User: The target is a bacterial CBS domain-containing protein: MIDEIRKRLQRVPFIPFVVRTSDGHEYSIPTHDHAFITPRGNRVIVVDDEGTTNVLGLLHINTIVDQRPNGEM

The starting design is an 86-residue minibinder: MPNYERAFKNGDEAGLRRFADDAERFIDSLVRAHLAAEGGELESDEDVLVTIPLSPSQRAELDFFKRNNARYFRKYMRLKRELEAQ

Here is the predicted structure of the unmutated complex.
Amino acid sequence: MIDEIRKRLQRVPFIPFVVRTSDGHEYSIPTHDHAFITPRGNRVIVVDDEGTTNVLGLLHINTIVDQRPNGEM
Amino acid sequence: MPNYERAFKNGDEAGLRRFADDAERFIDSLVRAHLAAEGGELESDEDVLVTIPLSPSQRAELDFFKRNNARYFRKYMRLKRELEAQ
Repeated sequence: MIDEIRKRLQRVPFIPFVVRTSDGHEYSIPTHDHAFITPRGNRVIVVDDEGTTNVLGLLHINTIVDQRPNGEM
Repeated sequence: MPNYERAFKNGDEAGLRRFADDAERFIDSLVRAHLAAEGGELESDEDVLVTIPLSPSQRAELDFFKRNNARYFRKYMRLKRELEAQ
């Protein structure tokens, strides 16, 4: 699952995506600046524009859903 | 903020490891402080799921590590491939 997130963070052009966690919450990653994978590769840090930081451990990451803009392929 | 530019330019393994350790230590400190305020402690990196409001200075430090983590990973993977090719 972490490799799938890393692939999407590195994609050019970037496609926004959402991470769903085991507790049912969703975390939007609208640009490559809104998330990073820690050097140990076992946590994803998702930031928002309001200064809040979400720390997502690998065991809590269930689903990744790509978000494509309307009118584009 | 420590200066890691030499490590990123040269691919120095010790400097890259120091960046990784510093980044992990910073994240762990945020998580531990957050959990301690709720009476808990960090037991497993992989089992964590928390939302942490950051002060402006904490956000700036997080952004520094975020901005440079892609550089770290690219240099680390390049170094690793070169060593395996020997």

Where do they meet?

Reply: The binder's strand pairs with the target's backbone between G51 and G57. Binder helices 2 and 3 cover target F36, P39 and I45, while acidic side chains face target R40 and R43. All structures and effects described here come from computed predictions, not measurements.

User: Is the first trial, binder substitutions L42S+D45E+R59A, a gain or a loss for binding?

Reply: A predicted loss. Binder D45, in a loop, forms salt bridges with target R40 and R43, whereas E45 only grazes R43. The binder also loses L42's faint touch on target R43, R59's hydrogen bond to the target D48 backbone, and E46's backbone bonds to target L58 and L59. No single substitution can be blamed.

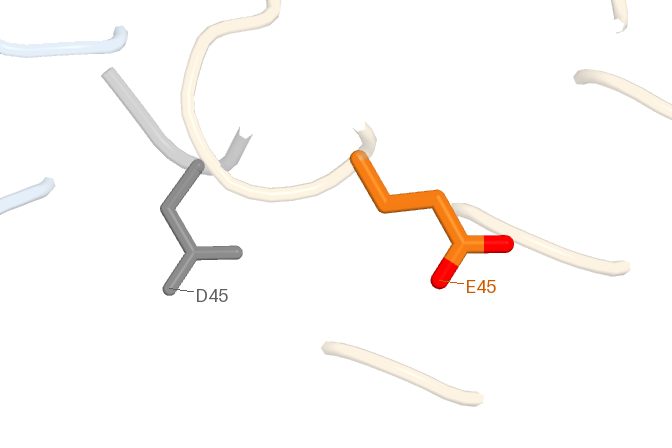
D45E, with the old binder laid onto the new pose: old side chain gray, new orange, and no target residue (otherwise blue) near enough to draw. The close-ups each come from a single predicted structure, whose polar contacts are dashed; the text follows the consensus of the predictions, so the two can differ.

User: Describe the change in predicted affinity from I27R+D28T+R59Q.

Reply: Predicted affinity falls sharply. In the parent sequence, meaning the best design so far, helix 2 rests I27 against target R43 and I45 and pairs D28 with both target arginines. The variant cannot be placed reliably. Adding positive charge while removing an acid may repel those arginines, though binder R59 changes too.

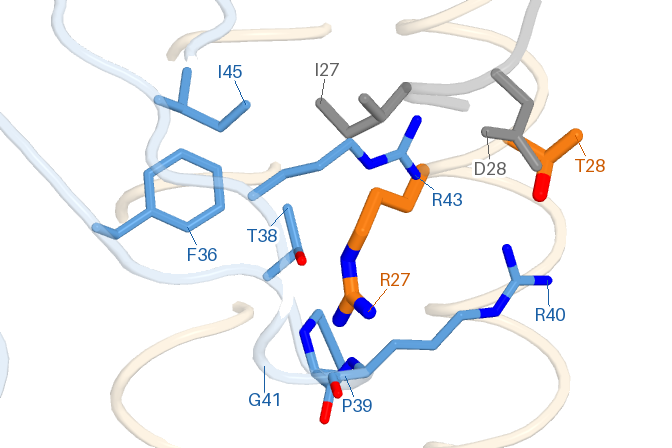
I27R+D28T laid onto the parent's pose, with target F36, R40, R43 and I45.

User: How does K66R alter the interaction?

Reply: It leaves the modelled interaction essentially unaltered. Either residue, on helix 3, lies against target D33 and F36 and bonds to the D33 backbone. Arginine adds a salt bridge to that aspartate, without evident benefit.

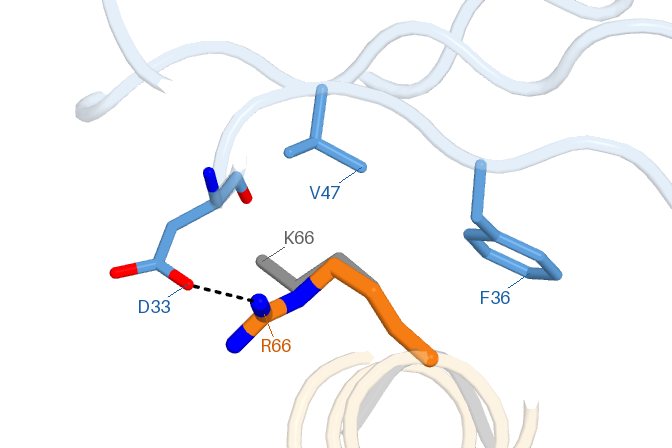
K66R with target D33, F36 and V47.

User: Does I27E+E46F+V50I help or hurt binding?

Reply: It is predicted to hurt greatly. Besides binder I27, this alters loop residue E46, which contacts target N42 and L59, and strand residue V50, which pairs with target V55. No dependable complex emerges. A charge beside the nonpolar target I45 could be costly, but the three effects cannot be separated.

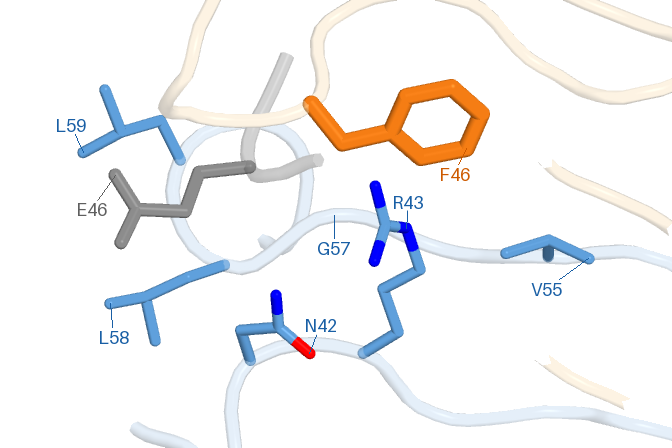
E46F with target N42, R43, L58 and L59.

User: What happens to affinity with A23L+N69V+F73D?

Reply: Predicted affinity holds steady. On helix 2, L23 keeps alanine's contact with target P39 and also reaches target F36. On helix 3, V69 still meets F36 but lacks asparagine's hydrogen bond to the target I37 backbone, and D73 gives up phenylalanine's contact with target R6. Gains and losses may cancel.

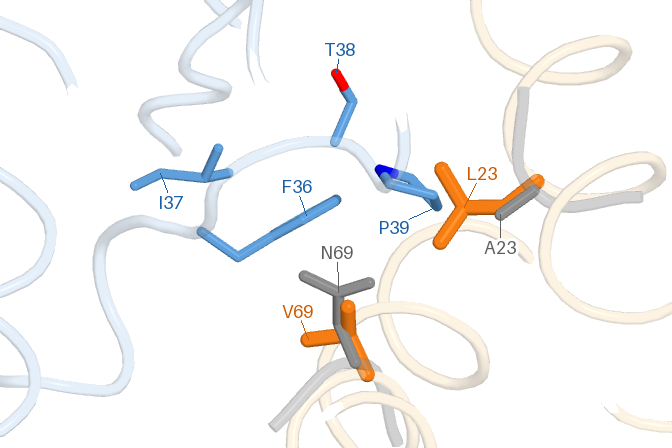
A23L+N69V with target F36, I37, T38 and P39.

User: State how D45P affects the interaction.

Reply: The predicted interaction stays about the same. Proline still leans on target R43, but both of this loop position's salt bridges disappear. That suggests its charge is dispensable, perhaps because binder E24 and D28 engage the same arginines.

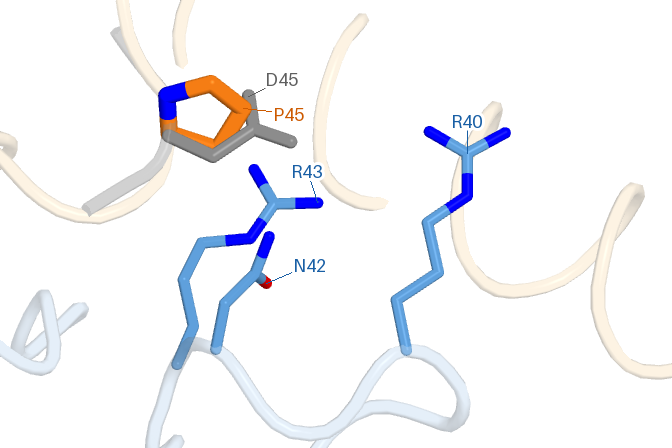
D45P with target R40, N42 and R43.

User: Is T51S a gain or a loss?

Reply: Seemingly neither; the prediction is a wash. Serine preserves this strand position's hydrogen bond to target N54, so threonine's extra methyl group appears to add little.

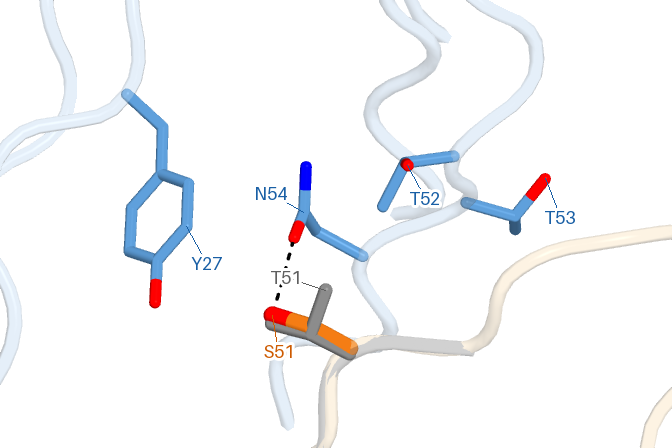
T51S with target Y27, T52, T53 and N54.

User: How does affinity respond to V31I?

Reply: Computed affinity hardly moves. Both side chains reach from helix 2 to target V55. Nearby, binder I27 trades target R43 for F36 and T38, so the extra bulk seems to be accommodated without advantage.

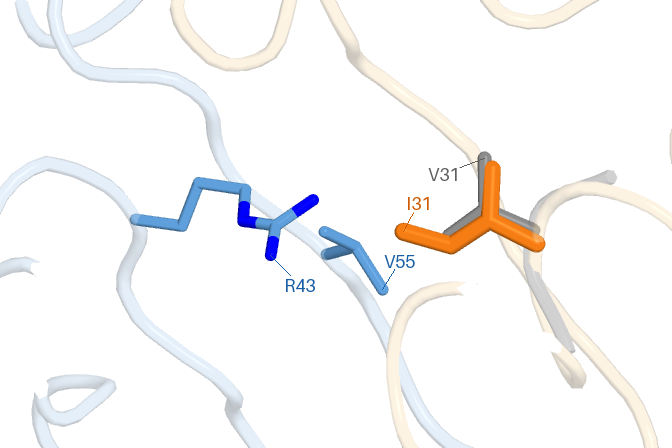
V31I with target R43 and V55.

User: What does A20I+E24Y+Y72G do to the interaction?

Reply: The modelled interaction is greatly diminished. Binder E24 hydrogen-bonds to target T38 and the R40 backbone, and forms salt bridges with target R40 and R43. Tyrosine merely rests against R40. Binder I20 keeps alanine's contact with target P39, G72 loses tyrosine's, and binder L54 loses its backbone bond to target G51. Losing the glutamate's network is a plausible cause, though it is not isolated.

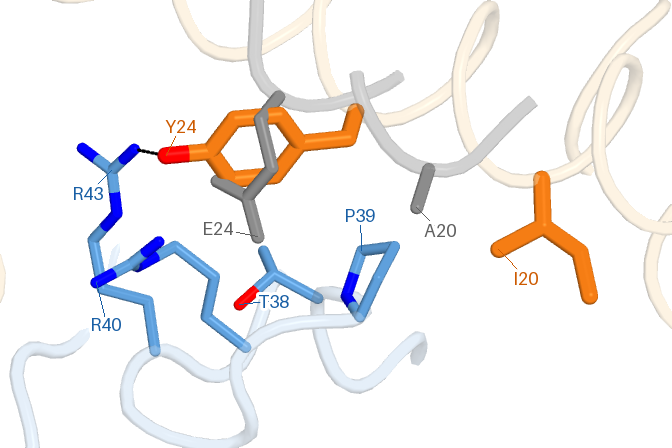
A20I+E24Y with target T38, P39, R40 and R43.

User: Does binding gain or lose with D45W?

Reply: It is predicted to lose heavily. Where aspartate pairs with target R40 and R43, tryptophan yields no trustworthy arrangement to inspect. Since proline is tolerated here, the large ring is a likelier problem than the missing charge.

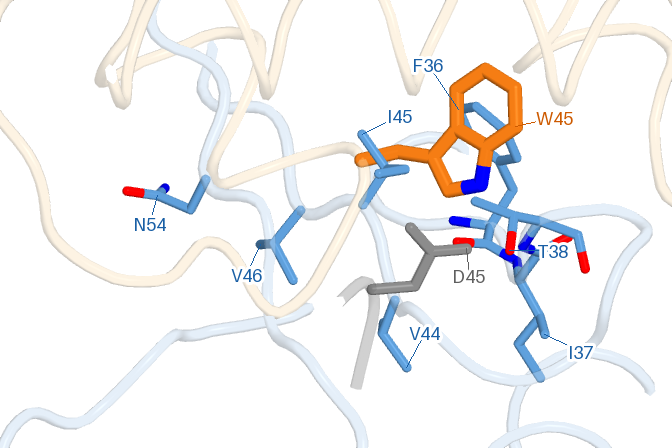
D45W laid onto the parent's pose, with target F36, I37, T38 and I45.

User: Describe the effect of F73H on affinity.

Reply: Predicted affinity rises, and this variant becomes the parent sequence. Phenylalanine on helix 3 touches target R6, whereas histidine has no lasting target contact, and binder Y72 also leaves target P39. The contacts do not explain the improvement.

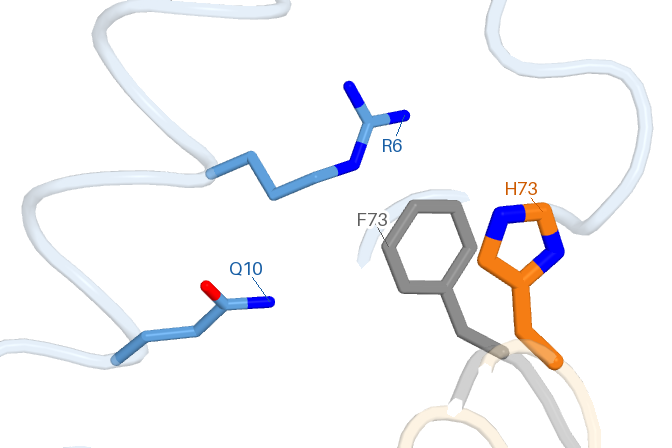
F73H with target R6 and Q10.

User: How does E24L+D28L+I52V change the interaction?

Reply: The predicted interaction is much weaker, with no reliable bound structure. Leucines cannot replace the salt bridges from binder E24 and D28 to target R40 and R43. Binder I52 pairs with target T53 through its backbone, which valine could also do, so the lost acids are the likelier cause.

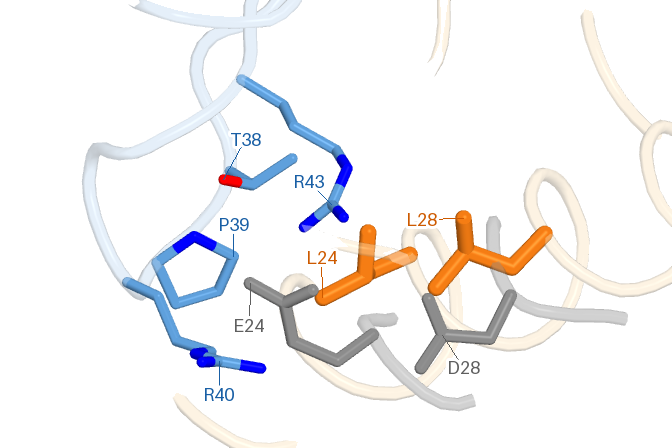
E24L+D28L with target T38, P39, R40 and R43.

User: Is D47S a gain or a loss for binding?

Reply: Neither, by prediction. In the binder's loop, serine keeps the backbone hydrogen bond with target H60 but drops aspartate's other bond to it and its contact with target L59. Those two contacts appear to matter little.

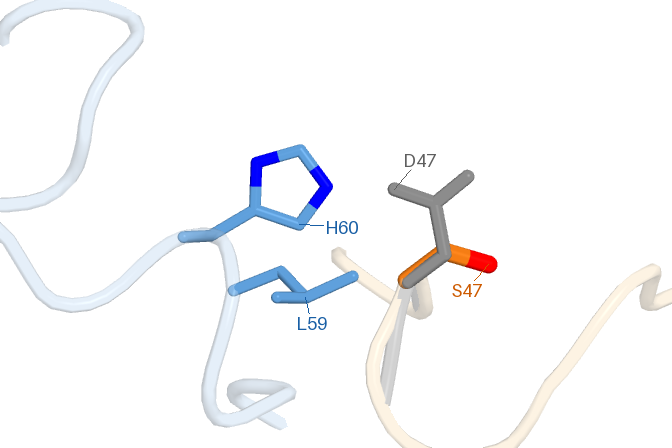
D47S with target L59 and H60.

User: What change in affinity follows P53R+K66R+E84A?

Reply: Predicted affinity rises, and all three join F73H in the parent sequence. On the strand, P53 only brushes target G51, while R53 brushes target E50, G51 and T52. Binder R66 repeats the contacts lysine makes in this background, including the salt bridge to target D33. Position 84, on helix 3, has no steady target contact either way. A more positive binder may suit the target's acidic residues, but no substitution can be credited individually, and K66R alone is neutral in the starting design.

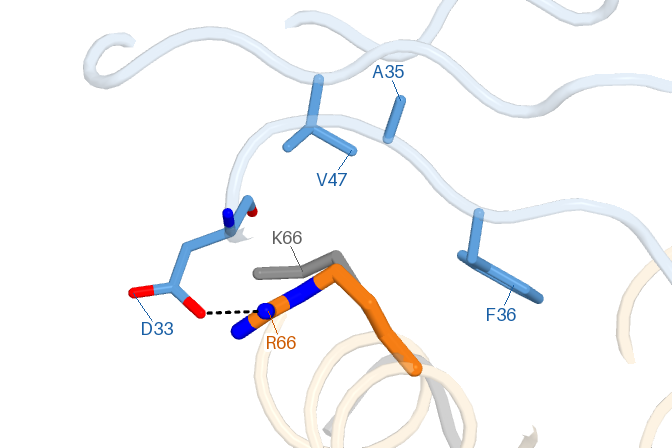
K66R with target D33, A35, F36 and V47.

User: State how L49S alters the interaction.

Reply: The computed interaction is severely diminished. Leucine on the binder's strand nestles among target T21, D23, L56 and H60. Serine still touches target L56 and hydrogen-bonds to H60 and the G57 backbone, but no longer reaches T21 or D23. Binder E24, D28 and D45 also lose their salt bridges to target R40. New polar bonds apparently cannot replace leucine's nonpolar bulk.

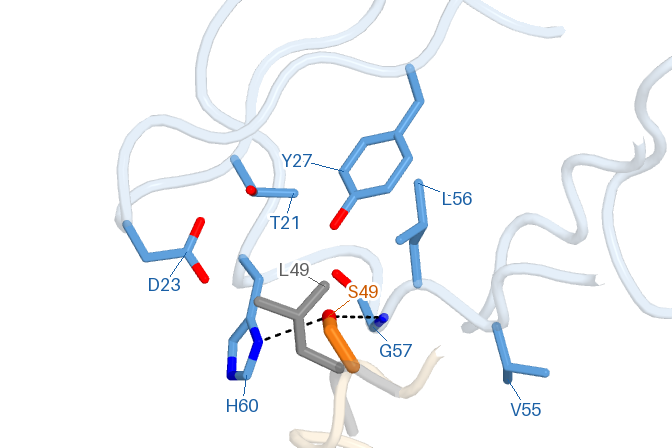
L49S with target T21, D23, L56, G57 and H60.

User: On the current parent sequence, does D45P help or hurt?

Reply: The prediction is again a wash. Proline keeps contact with target R43 while giving up aspartate's salt bridges, and binder E24 also loses its bridge to target R40. Some of this charge pairing seems redundant.

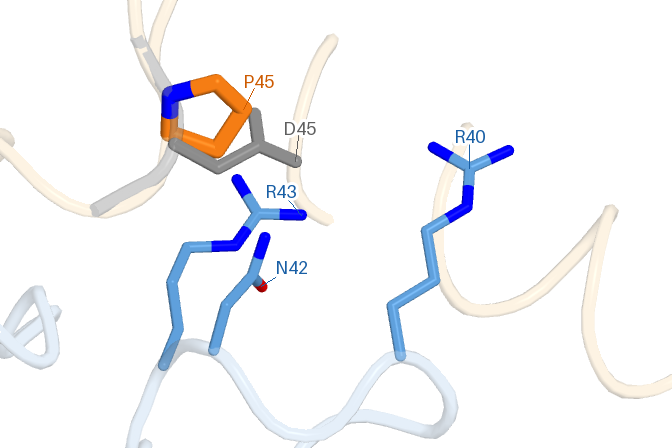
D45P with target R40, N42 and R43.

User: And how does T51S affect affinity in this background?

Reply: Expected affinity holds steady, so threonine stays. Either residue hydrogen-bonds to target N54, again suggesting that a small hydroxyl side chain suffices.

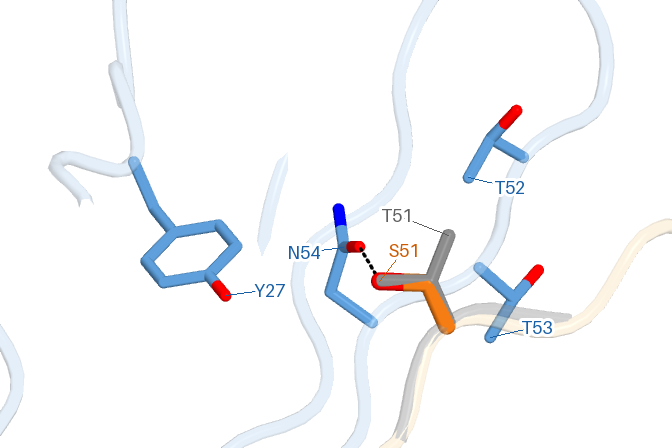
T51S with target Y27, T52, T53 and N54.

User: Which design is best overall?

Reply: The best predicted binder carries P53R+K66R+F73H+E84A, and its interface is modelled with confidence: MPNYERAFKNGDEAGLRRFADDAERFIDSLVRAHLAAEGGELESDEDVLVTIRLSPSQRAELDFFRRNNARYHRKYMRLKRELAAQ

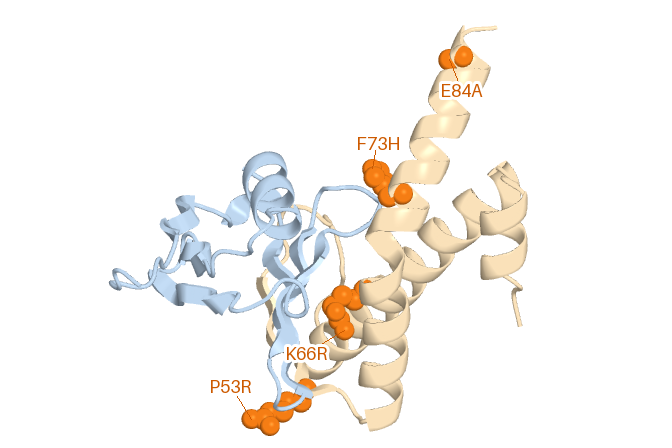
The final complex, target pale blue and binder pale orange, with side chains that differ from the start as orange spheres.

User: What does this target want from a binder?

Reply: The predictions favor a loop and strand, binder E46 to L54, running along the target's backbone, with a sizeable nonpolar side chain at L49 against target T21 and L56. They also favor acids at binder 24 and 28, facing target R40 and R43, and a nonpolar residue at 27, although that evidence comes from combined substitutions. On helix 3, L62, N69 and a basic residue at 66 cover target F36, with 66 also pairing with target D33.

Binder position 31 accepts valine or isoleucine, 45 aspartate or proline, and 47 and 51 serine. Histidine at 73 and the P53R+K66R+E84A combination are favored for reasons the contacts leave unclear. The predictions argue against serine at 49, tryptophan at 45, and combinations that put a charge at 27 or strip the acids from 24 or 28.